The binder covers a mostly helical surface of a bacterial anti-sigma factor antagonist, where leucine, isoleucine and valine side chains lie among polar and charged neighbours. All structures and binding effects described here come from computation, and none from laboratory measurement.

The target sequence: MRTREHSDQGVQVLAIDGEIDLACSPDLRTLLHAYAKKKSPALLLDFQGVTYVDSSGLATLIEYVRLAQPFGGKFGLAHVSERVRTIFDLVRLSEFFPIYPTLAEARAALLAAPGV

The starting minibinder, 94 residues long: SDDDRDELKLWAVMILSPAFAERFRRLVLGRIKDPRARRRADRRIRELAAKIAEQKREFRAKGFGQGSNPFENGEAREILARLRRYFDELLRFL

Folding the sequences together gives this model.
């Protein structure tokens, strides 16, 4: 798993490449905990390069929603592949956080939300 | 508060849901064009679903999830680890 970070108009973006599995989930968890510690107002995960997510990866994503709740942090995913989207649909992951077709749509939605 | 509880919630939503196995089977089989490959997938999915159901019955029969953290019980942890592995085997069909 490789990651790249940048900030865009007050939205923290984390681009992820590869598989998010048991071997890589601790590294992702460390990054997400750091964003929560900084009370990042909006975190967007760019999933364009993500090829697979297992149960440990799913749990790590849901954990961030819990960590962000106390400071009202926004969280979403964008550019999810068909394979990964099928996994997310089966587990109804959208009930925990929004999933957007594109980065542009995700940024617009995260910036437009009032913060509640 | 700890990762084990969030993983248990995920397992409860996905693995312990009565409807999950049927939704999964319909989706996967609907995407497989080759009839022989479809039959092989159906057979394996049904086998994994039966293993999951067995582990869920054992978990319930031993009273796990009745107010104690199952990740602090060695036997409960082993059952949850098997459920996680069976679930991850299902995900590889996608």
């Amino acid at each position: 798993m490789r990651t790249r970070e940048h900030s865009d108009q007050g939205v923290q973006v984390l681009a992820i490449d590869g598989e998010i599995d048991l071997a890589c989930s601790p590294d992702l968890r460390t990054l997400l905990h750091a964003y929560a510690k900084k009370k990042s107002p909006a975190l967007l995960l760019d999933f364009q390069g993500v090829t697979y997510v297992d149960s440990s990866g799913l749990a790590t994503l849901i954990e961030y929603v819990r960590l962000a709740q106390p400071f009202g942090g926004k969280f979403g995913l964008a550019h999810v592949s068909e394979r990964v989207r099928t996994i997310f649909d089966l587990v109804r992951l959208s009930e925990f956080f929004p999933i957007y077709p594109t980065l542009a749509e995700a940024r617009a939605a995260l910036l437009a939300a009032p913060g509640v | 508060s700890d990762d084990d509880r969030d993983e248990l919630k995920l397992w409860a939503v996905m693995i312990l849901s009565p409807a999950f196995a049927e939704r999964f089977r319909r989706l996967v089989l609907g995407r497989i064009k080759d009839p022989r490959a479809r039959r092989r997938a159906d057979r394996r999915i049904r086998e994994l679903a039966a293993k999951i159901a067995e582990q869920k019955r054992e978990f319930r029969a031993k009273g796990f999830g009745q107010g104690s953290n199952p990740f602090e019980n060695g036997e409960a942890r082993e059952i949850l680890a098997r459920l996680r592995r069976y679930f991850d085997e299902l995900l590889r069909f996608l």

Each mutant is made from, and compared with, the best binder so far, called the template.

The first change is W11->S, in helix 1, where the tryptophan has no steady contact with the target. It likely disfavors complex formation. No reliable bound pose emerges, and the contacts do not explain why.

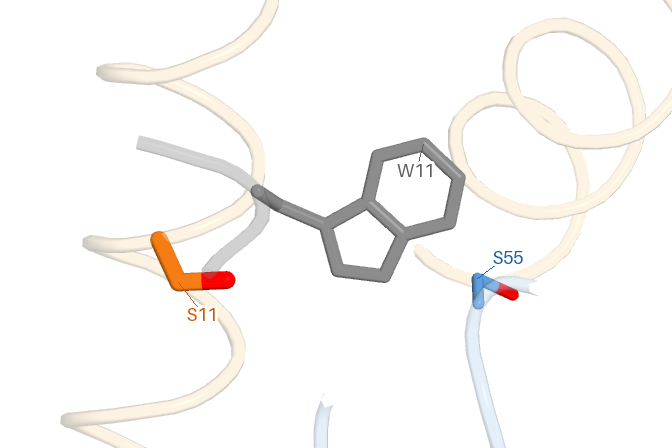
W11->S overlaid on the template's pose near target S55, with the old side chain gray, the new one orange and target residues blue. Only one of the repeated predictions is pictured each time, with dashes for its possible hydrogen bonds; a bond that most other predictions lack is treated as absent in the text.

R23->E, in helix 2, replaces an arginine that hydrogen-bonds to the backbone of target D89 and L90 while sitting near the like-charged target R92. Note that predicted affinity weakens. The mutant cannot be placed with confidence. Glutamate removes the repulsion but cannot donate those hydrogen bonds, which may matter more.

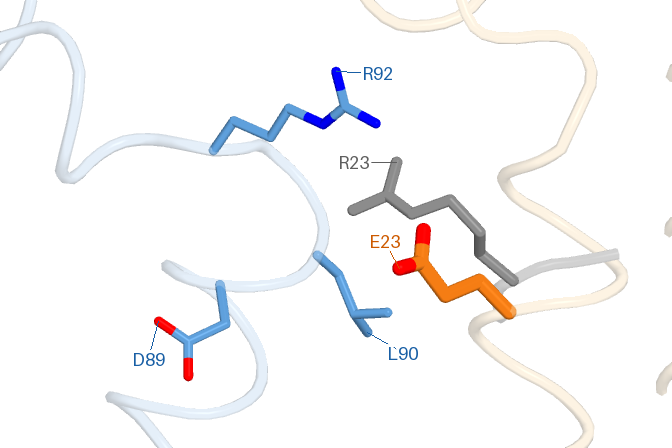
R23->E beside target D89, L90 and R92.

S1->D is paired with the same R23->E, altering a terminal serine with no steady contact along with the backbone-binding arginine. What happens to modelled binding is that it goes down. The pose is again uncertain, and R23->E alone could account for the loss.

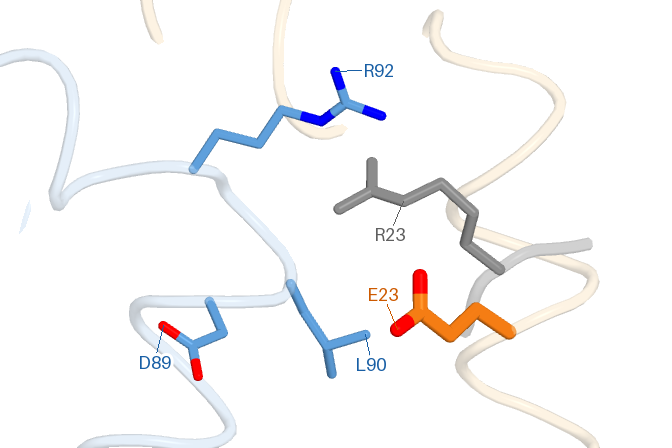
The R23->E change of this pair, with target D89, L90 and R92.

R23->L puts a hydrophobic side chain where arginine reaches the target backbone. According to the structural model, it greatly decreases binding, leaving no dependable pose. Neither leucine nor glutamate offers a side-chain hydrogen-bond donor, which supports a role for those bonds in this template.

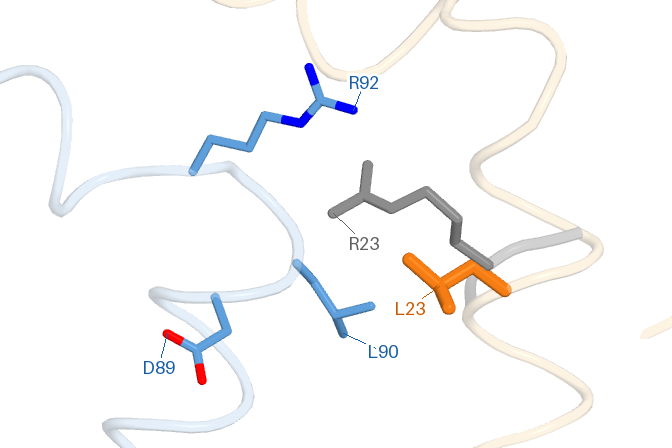
R23->L beside target D89, L90 and R92.

S1->Y, at the free terminus, comes with D88->S in helix 4. The aspartate lies near target D54 and hydrogen-bonds to both the side chain and backbone of target S55. The pair likely disfavors complex formation strongly. No clear pose results. Serine may be too short to keep those bonds, though its effect cannot be separated from the tyrosine's.

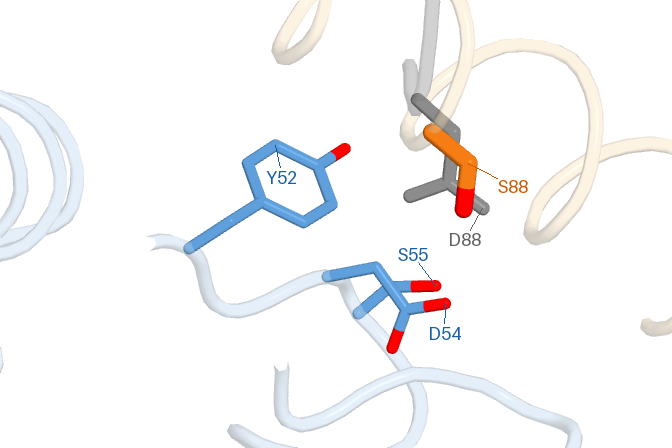
D88->S with target Y52, D54 and S55.

I15->R alters a helix 1 residue with no steady contact, and F24->L a helix 2 residue resting on target L90. Note that together they improve predicted affinity, so this mutant becomes the template. L24 keeps the contact with target L90. R15 hydrogen-bonds to the backbone of target V91, forms a salt bridge with target E95 and lies against target R92 despite their like charges. Arginine's long polar reach plausibly helps, but neither change is tested alone.

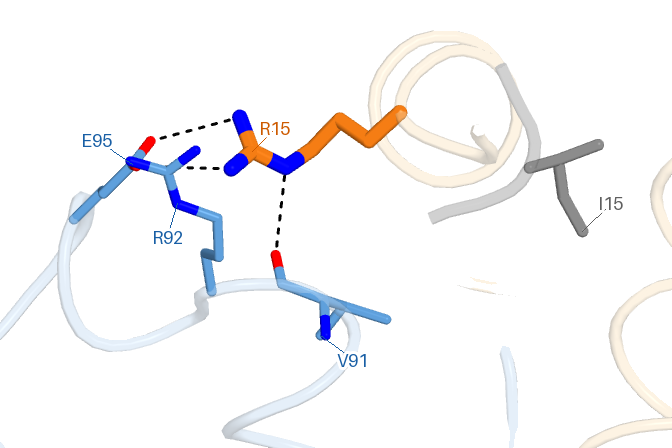
I15->R near target V91, R92 and E95, with the old binder overlaid on the new pose.

E7->P, in helix 1, replaces a glutamate that grazes target R66, while L24->K replaces the leucine on target L90. Expected binding goes down sharply, and no trustworthy pose remains. Proline could disrupt the helix and lysine puts a charge against a hydrophobic partner, so either may be responsible.

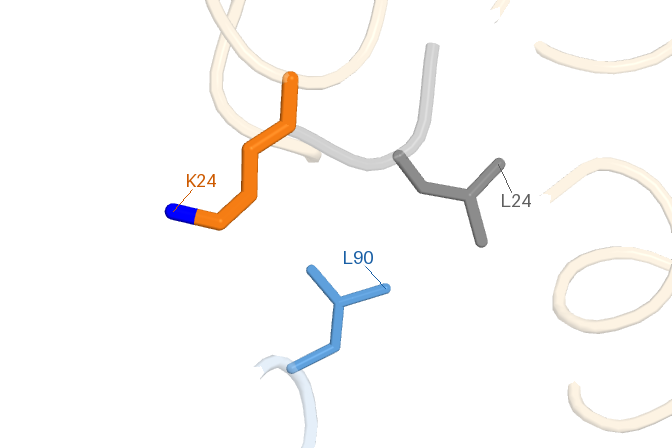
L24->K overlaid on the template's pose beside target L90.

S1->E and L24->W alter the terminal serine, which now brushes target R29 and E63, and the same leucine on target L90. According to the structural model, they greatly decrease binding. The bound arrangement is uncertain. Tryptophan may be too bulky here, although the glutamate could contribute.

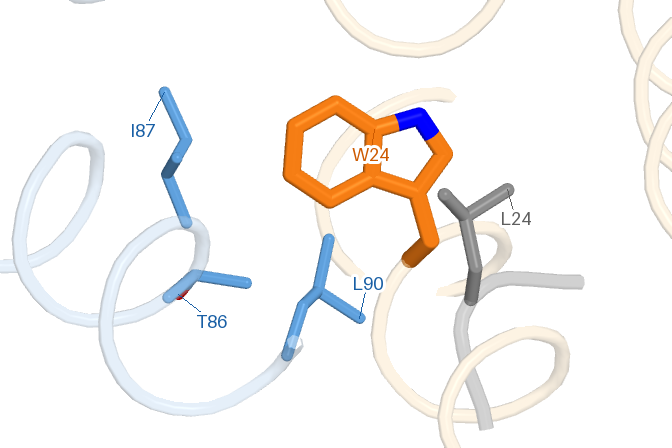
L24->W with target T86, I87 and L90.

L91->F enlarges a helix 4 leucine nestled against target Y52, D54 and I87. This likely disfavors complex formation by a wide margin. With no convincing pose, the reason is tentative: both residues are hydrophobic, so the rigid ring probably misfits a space that suits leucine.

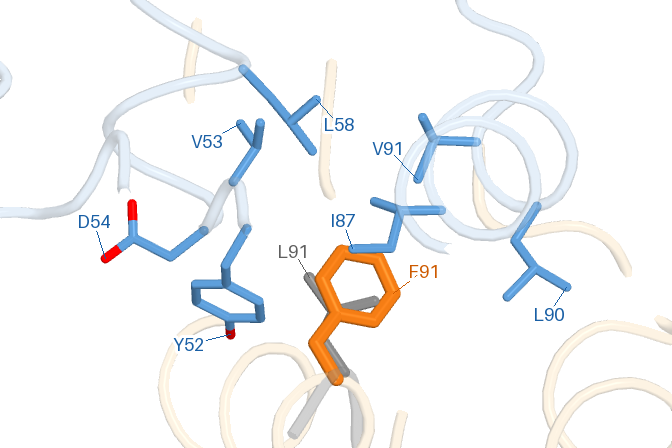
L91->F among target Y52, D54, L58, I87, L90 and V91.

R92->L and L94->M alter the binder's C-terminal end. Binder R92 forms a salt bridge with target E19 and leans on target Y52, near target R83, while L94 touches target T86, I87 and L90. Note that predicted affinity weakens greatly. L92 only skims target Y52, and M94 loses target L90, though its backbone hydrogen-bonds to target R83. The lost salt bridge and packing may both count, and contacts shift elsewhere too.

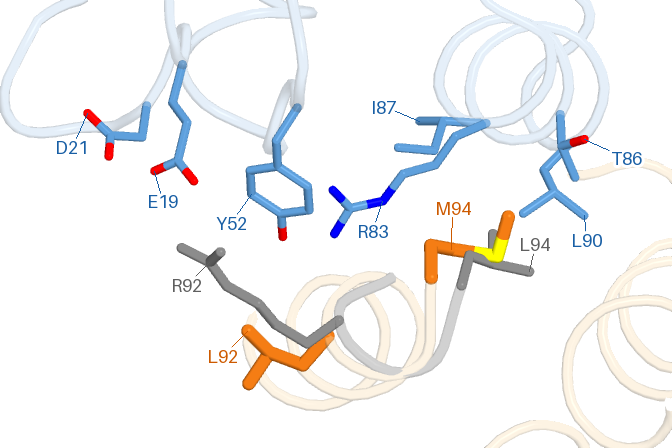
R92->L and L94->M with target E19, Y52, R83, T86, I87 and L90.

F20->E replaces a helix 2 ring lying on target L90, and R84->L a helix 4 arginine hydrogen-bonded to target S56. What happens to modelled binding is that it goes up greatly, and both changes enter the template. E20 still touches target L90, while L84 just brushes target S55. Elsewhere, binder R15 gains contact with target F96 and a backbone hydrogen bond to target R92, and binder L16 settles on target L90. The local contacts explain little, so the pair may work by letting neighbouring residues seat better.

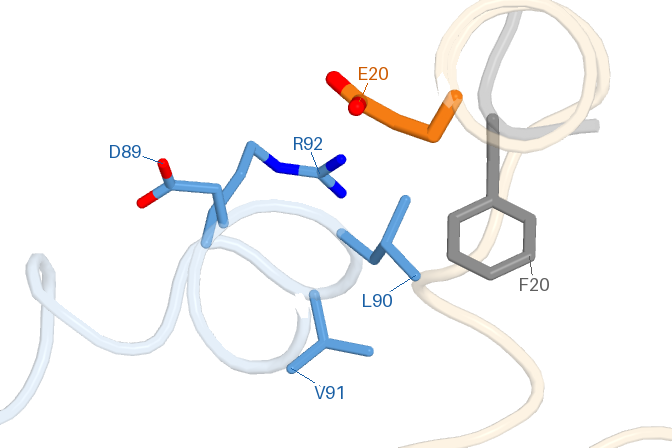
F20->E beside target D89, L90, V91 and R92.

F87->Y adds a hydroxyl to a helix 4 ring packed against target S55, L58 and V91. According to the structural model, it greatly decreases binding. Tyrosine keeps only target S55, and binder R15 and L16 lose their newly gained contacts. A hydroxyl is probably costly to bury in this hydrophobic spot.

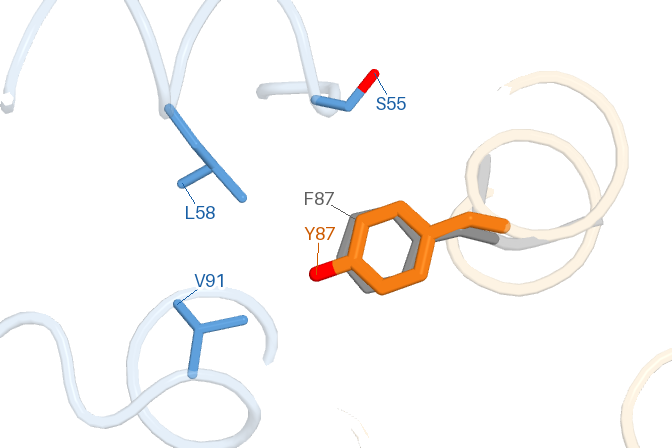
F87->Y with target S55, L58 and V91.

F87->M swaps the same ring for a flexible chain. It likely leaves complex formation about unaffected, and the template keeps F87. Methionine touches the same target residues lightly, and binder R92 gains a salt bridge to target D21. Staying nonpolar may be why it fares better than tyrosine.

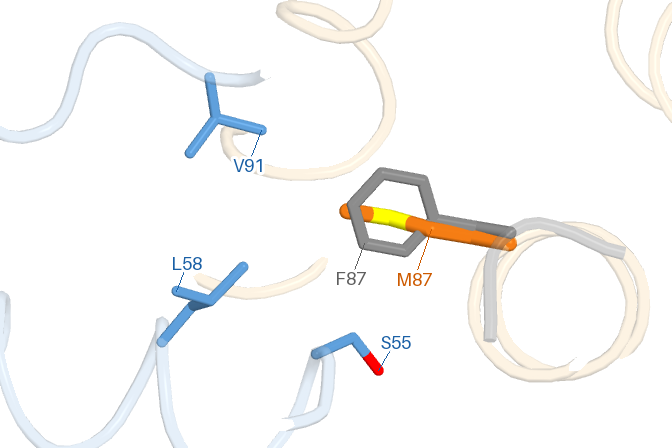
F87->M with target S55, L58 and V91.

L16->I alters a loop residue on target L90, and D88->H the aspartate that hydrogen-bonds to target Y52 and S55 beside target D54. Note that predicted affinity is left roughly as is, so neither is kept. I16 also reaches target V91, and H88 preserves the bonds to target S55, but binder R92 loses target E19 and Y52. Gains and losses may cancel.

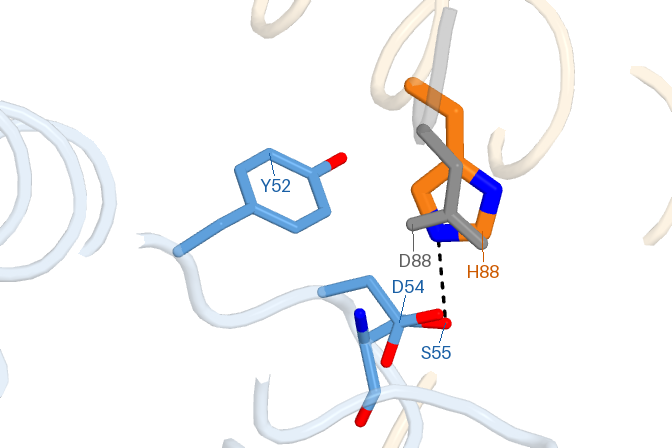
D88->H with target Y52, D54 and S55.

A12->I enlarges a helix 1 alanine that scarcely reaches target V91. Computed binding goes up, and the change joins the template. Isoleucine packs against target L58, A59 and V91, probably filling hydrophobic space that a methyl group leaves empty. Binder R15 also gains a hydrogen bond to the backbone of target R92.

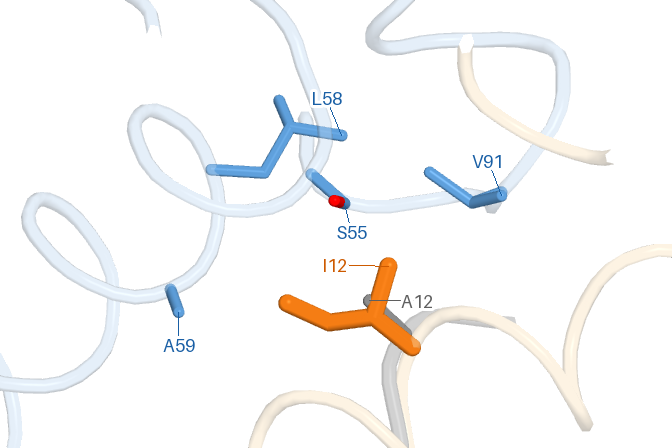
A12->I with target S55, L58, A59 and V91.

L8->F replaces a helix 1 leucine lying on target A59, I62 and E63, and E20->L the glutamate on target L90. According to the structural model, the pair decreases binding. F8 extends to target R66 and L20 keeps target L90, but binder R5 loses its salt bridge to target E63 and its hydrogen bond to target S56. The ring may disturb those polar contacts, or position 20 may prefer glutamate.

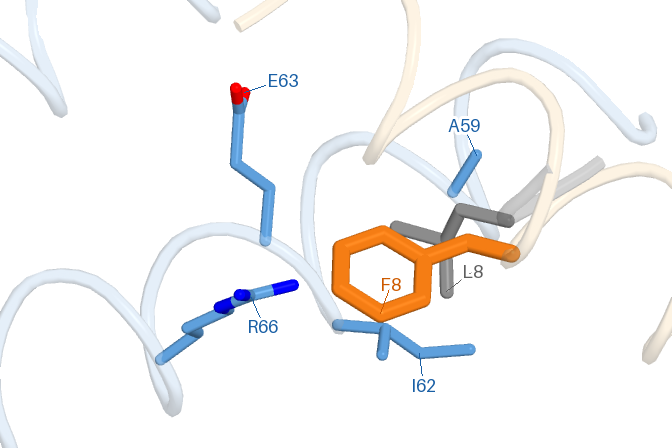
L8->F with target A59, I62, E63 and R66.

L16->K puts a charge in the loop, where leucine now lightly touches target L90 and V91. It likely disfavors complex formation. Lysine rests on target L90 and binder R23 gains a salt bridge to target D89, while binder E20 loses target L90. The contacts give no clear explanation, though a charge beside hydrophobic residues may be costly.

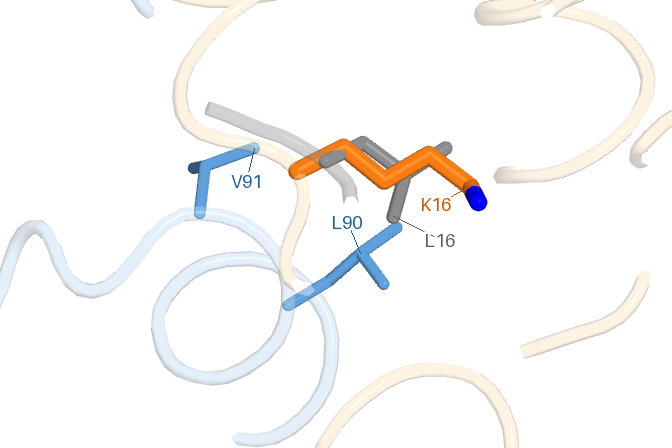
L16->K beside target L90 and V91.

The best design overall is the A12->I mutant, which also carries I15->R, F24->L, F20->E and R84->L. It has a confidently modelled interface and is predicted to bind far better than the start.

Its sequence: SDDDRDELKLWIVMRLSPAEAERLRRLVLGRIKDPRARRRADRRIRELAAKIAEQKREFRAKGFGQGSNPFENGEAREILARLLRYFDELLRFL

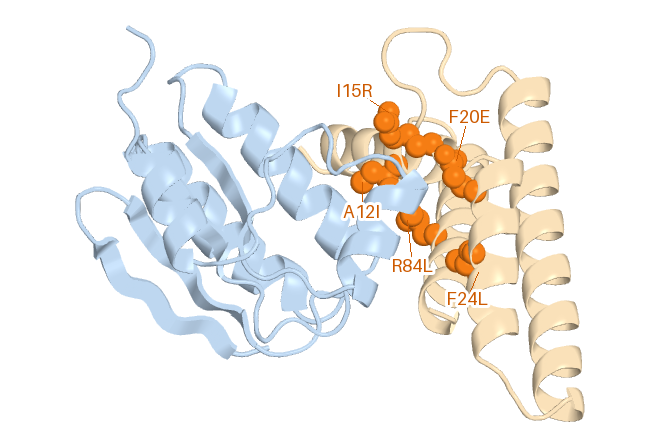
The whole final complex, with the target pale blue, the binder pale orange and side chains that differ from the start as orange spheres.

The predictions favor a binder that covers target L58, A59, I62, I87, L90 and V91 with well-fitted nonpolar side chains: L8, W11 and I12 in helix 1, L24 in helix 2, and F87 (or methionine), L91 and L94 toward the C-terminus. Around these they favor polar anchors. Binder R5 pairs with target E63, binder R15 reaches the backbone of target V91 and R92, binder D88 hydrogen-bonds to target S55, and binder R92 pairs with target E19. Binder E20 and L84 are favored as a pair.

The predictions argue against serine at binder position 11, lysine at 16, tyrosine at 87 and phenylalanine at 91, and against replacing R23, at least in the starting design. Less certainly, because the changes come in pairs, they also discourage proline in helix 1 and a charged or very bulky side chain at 24.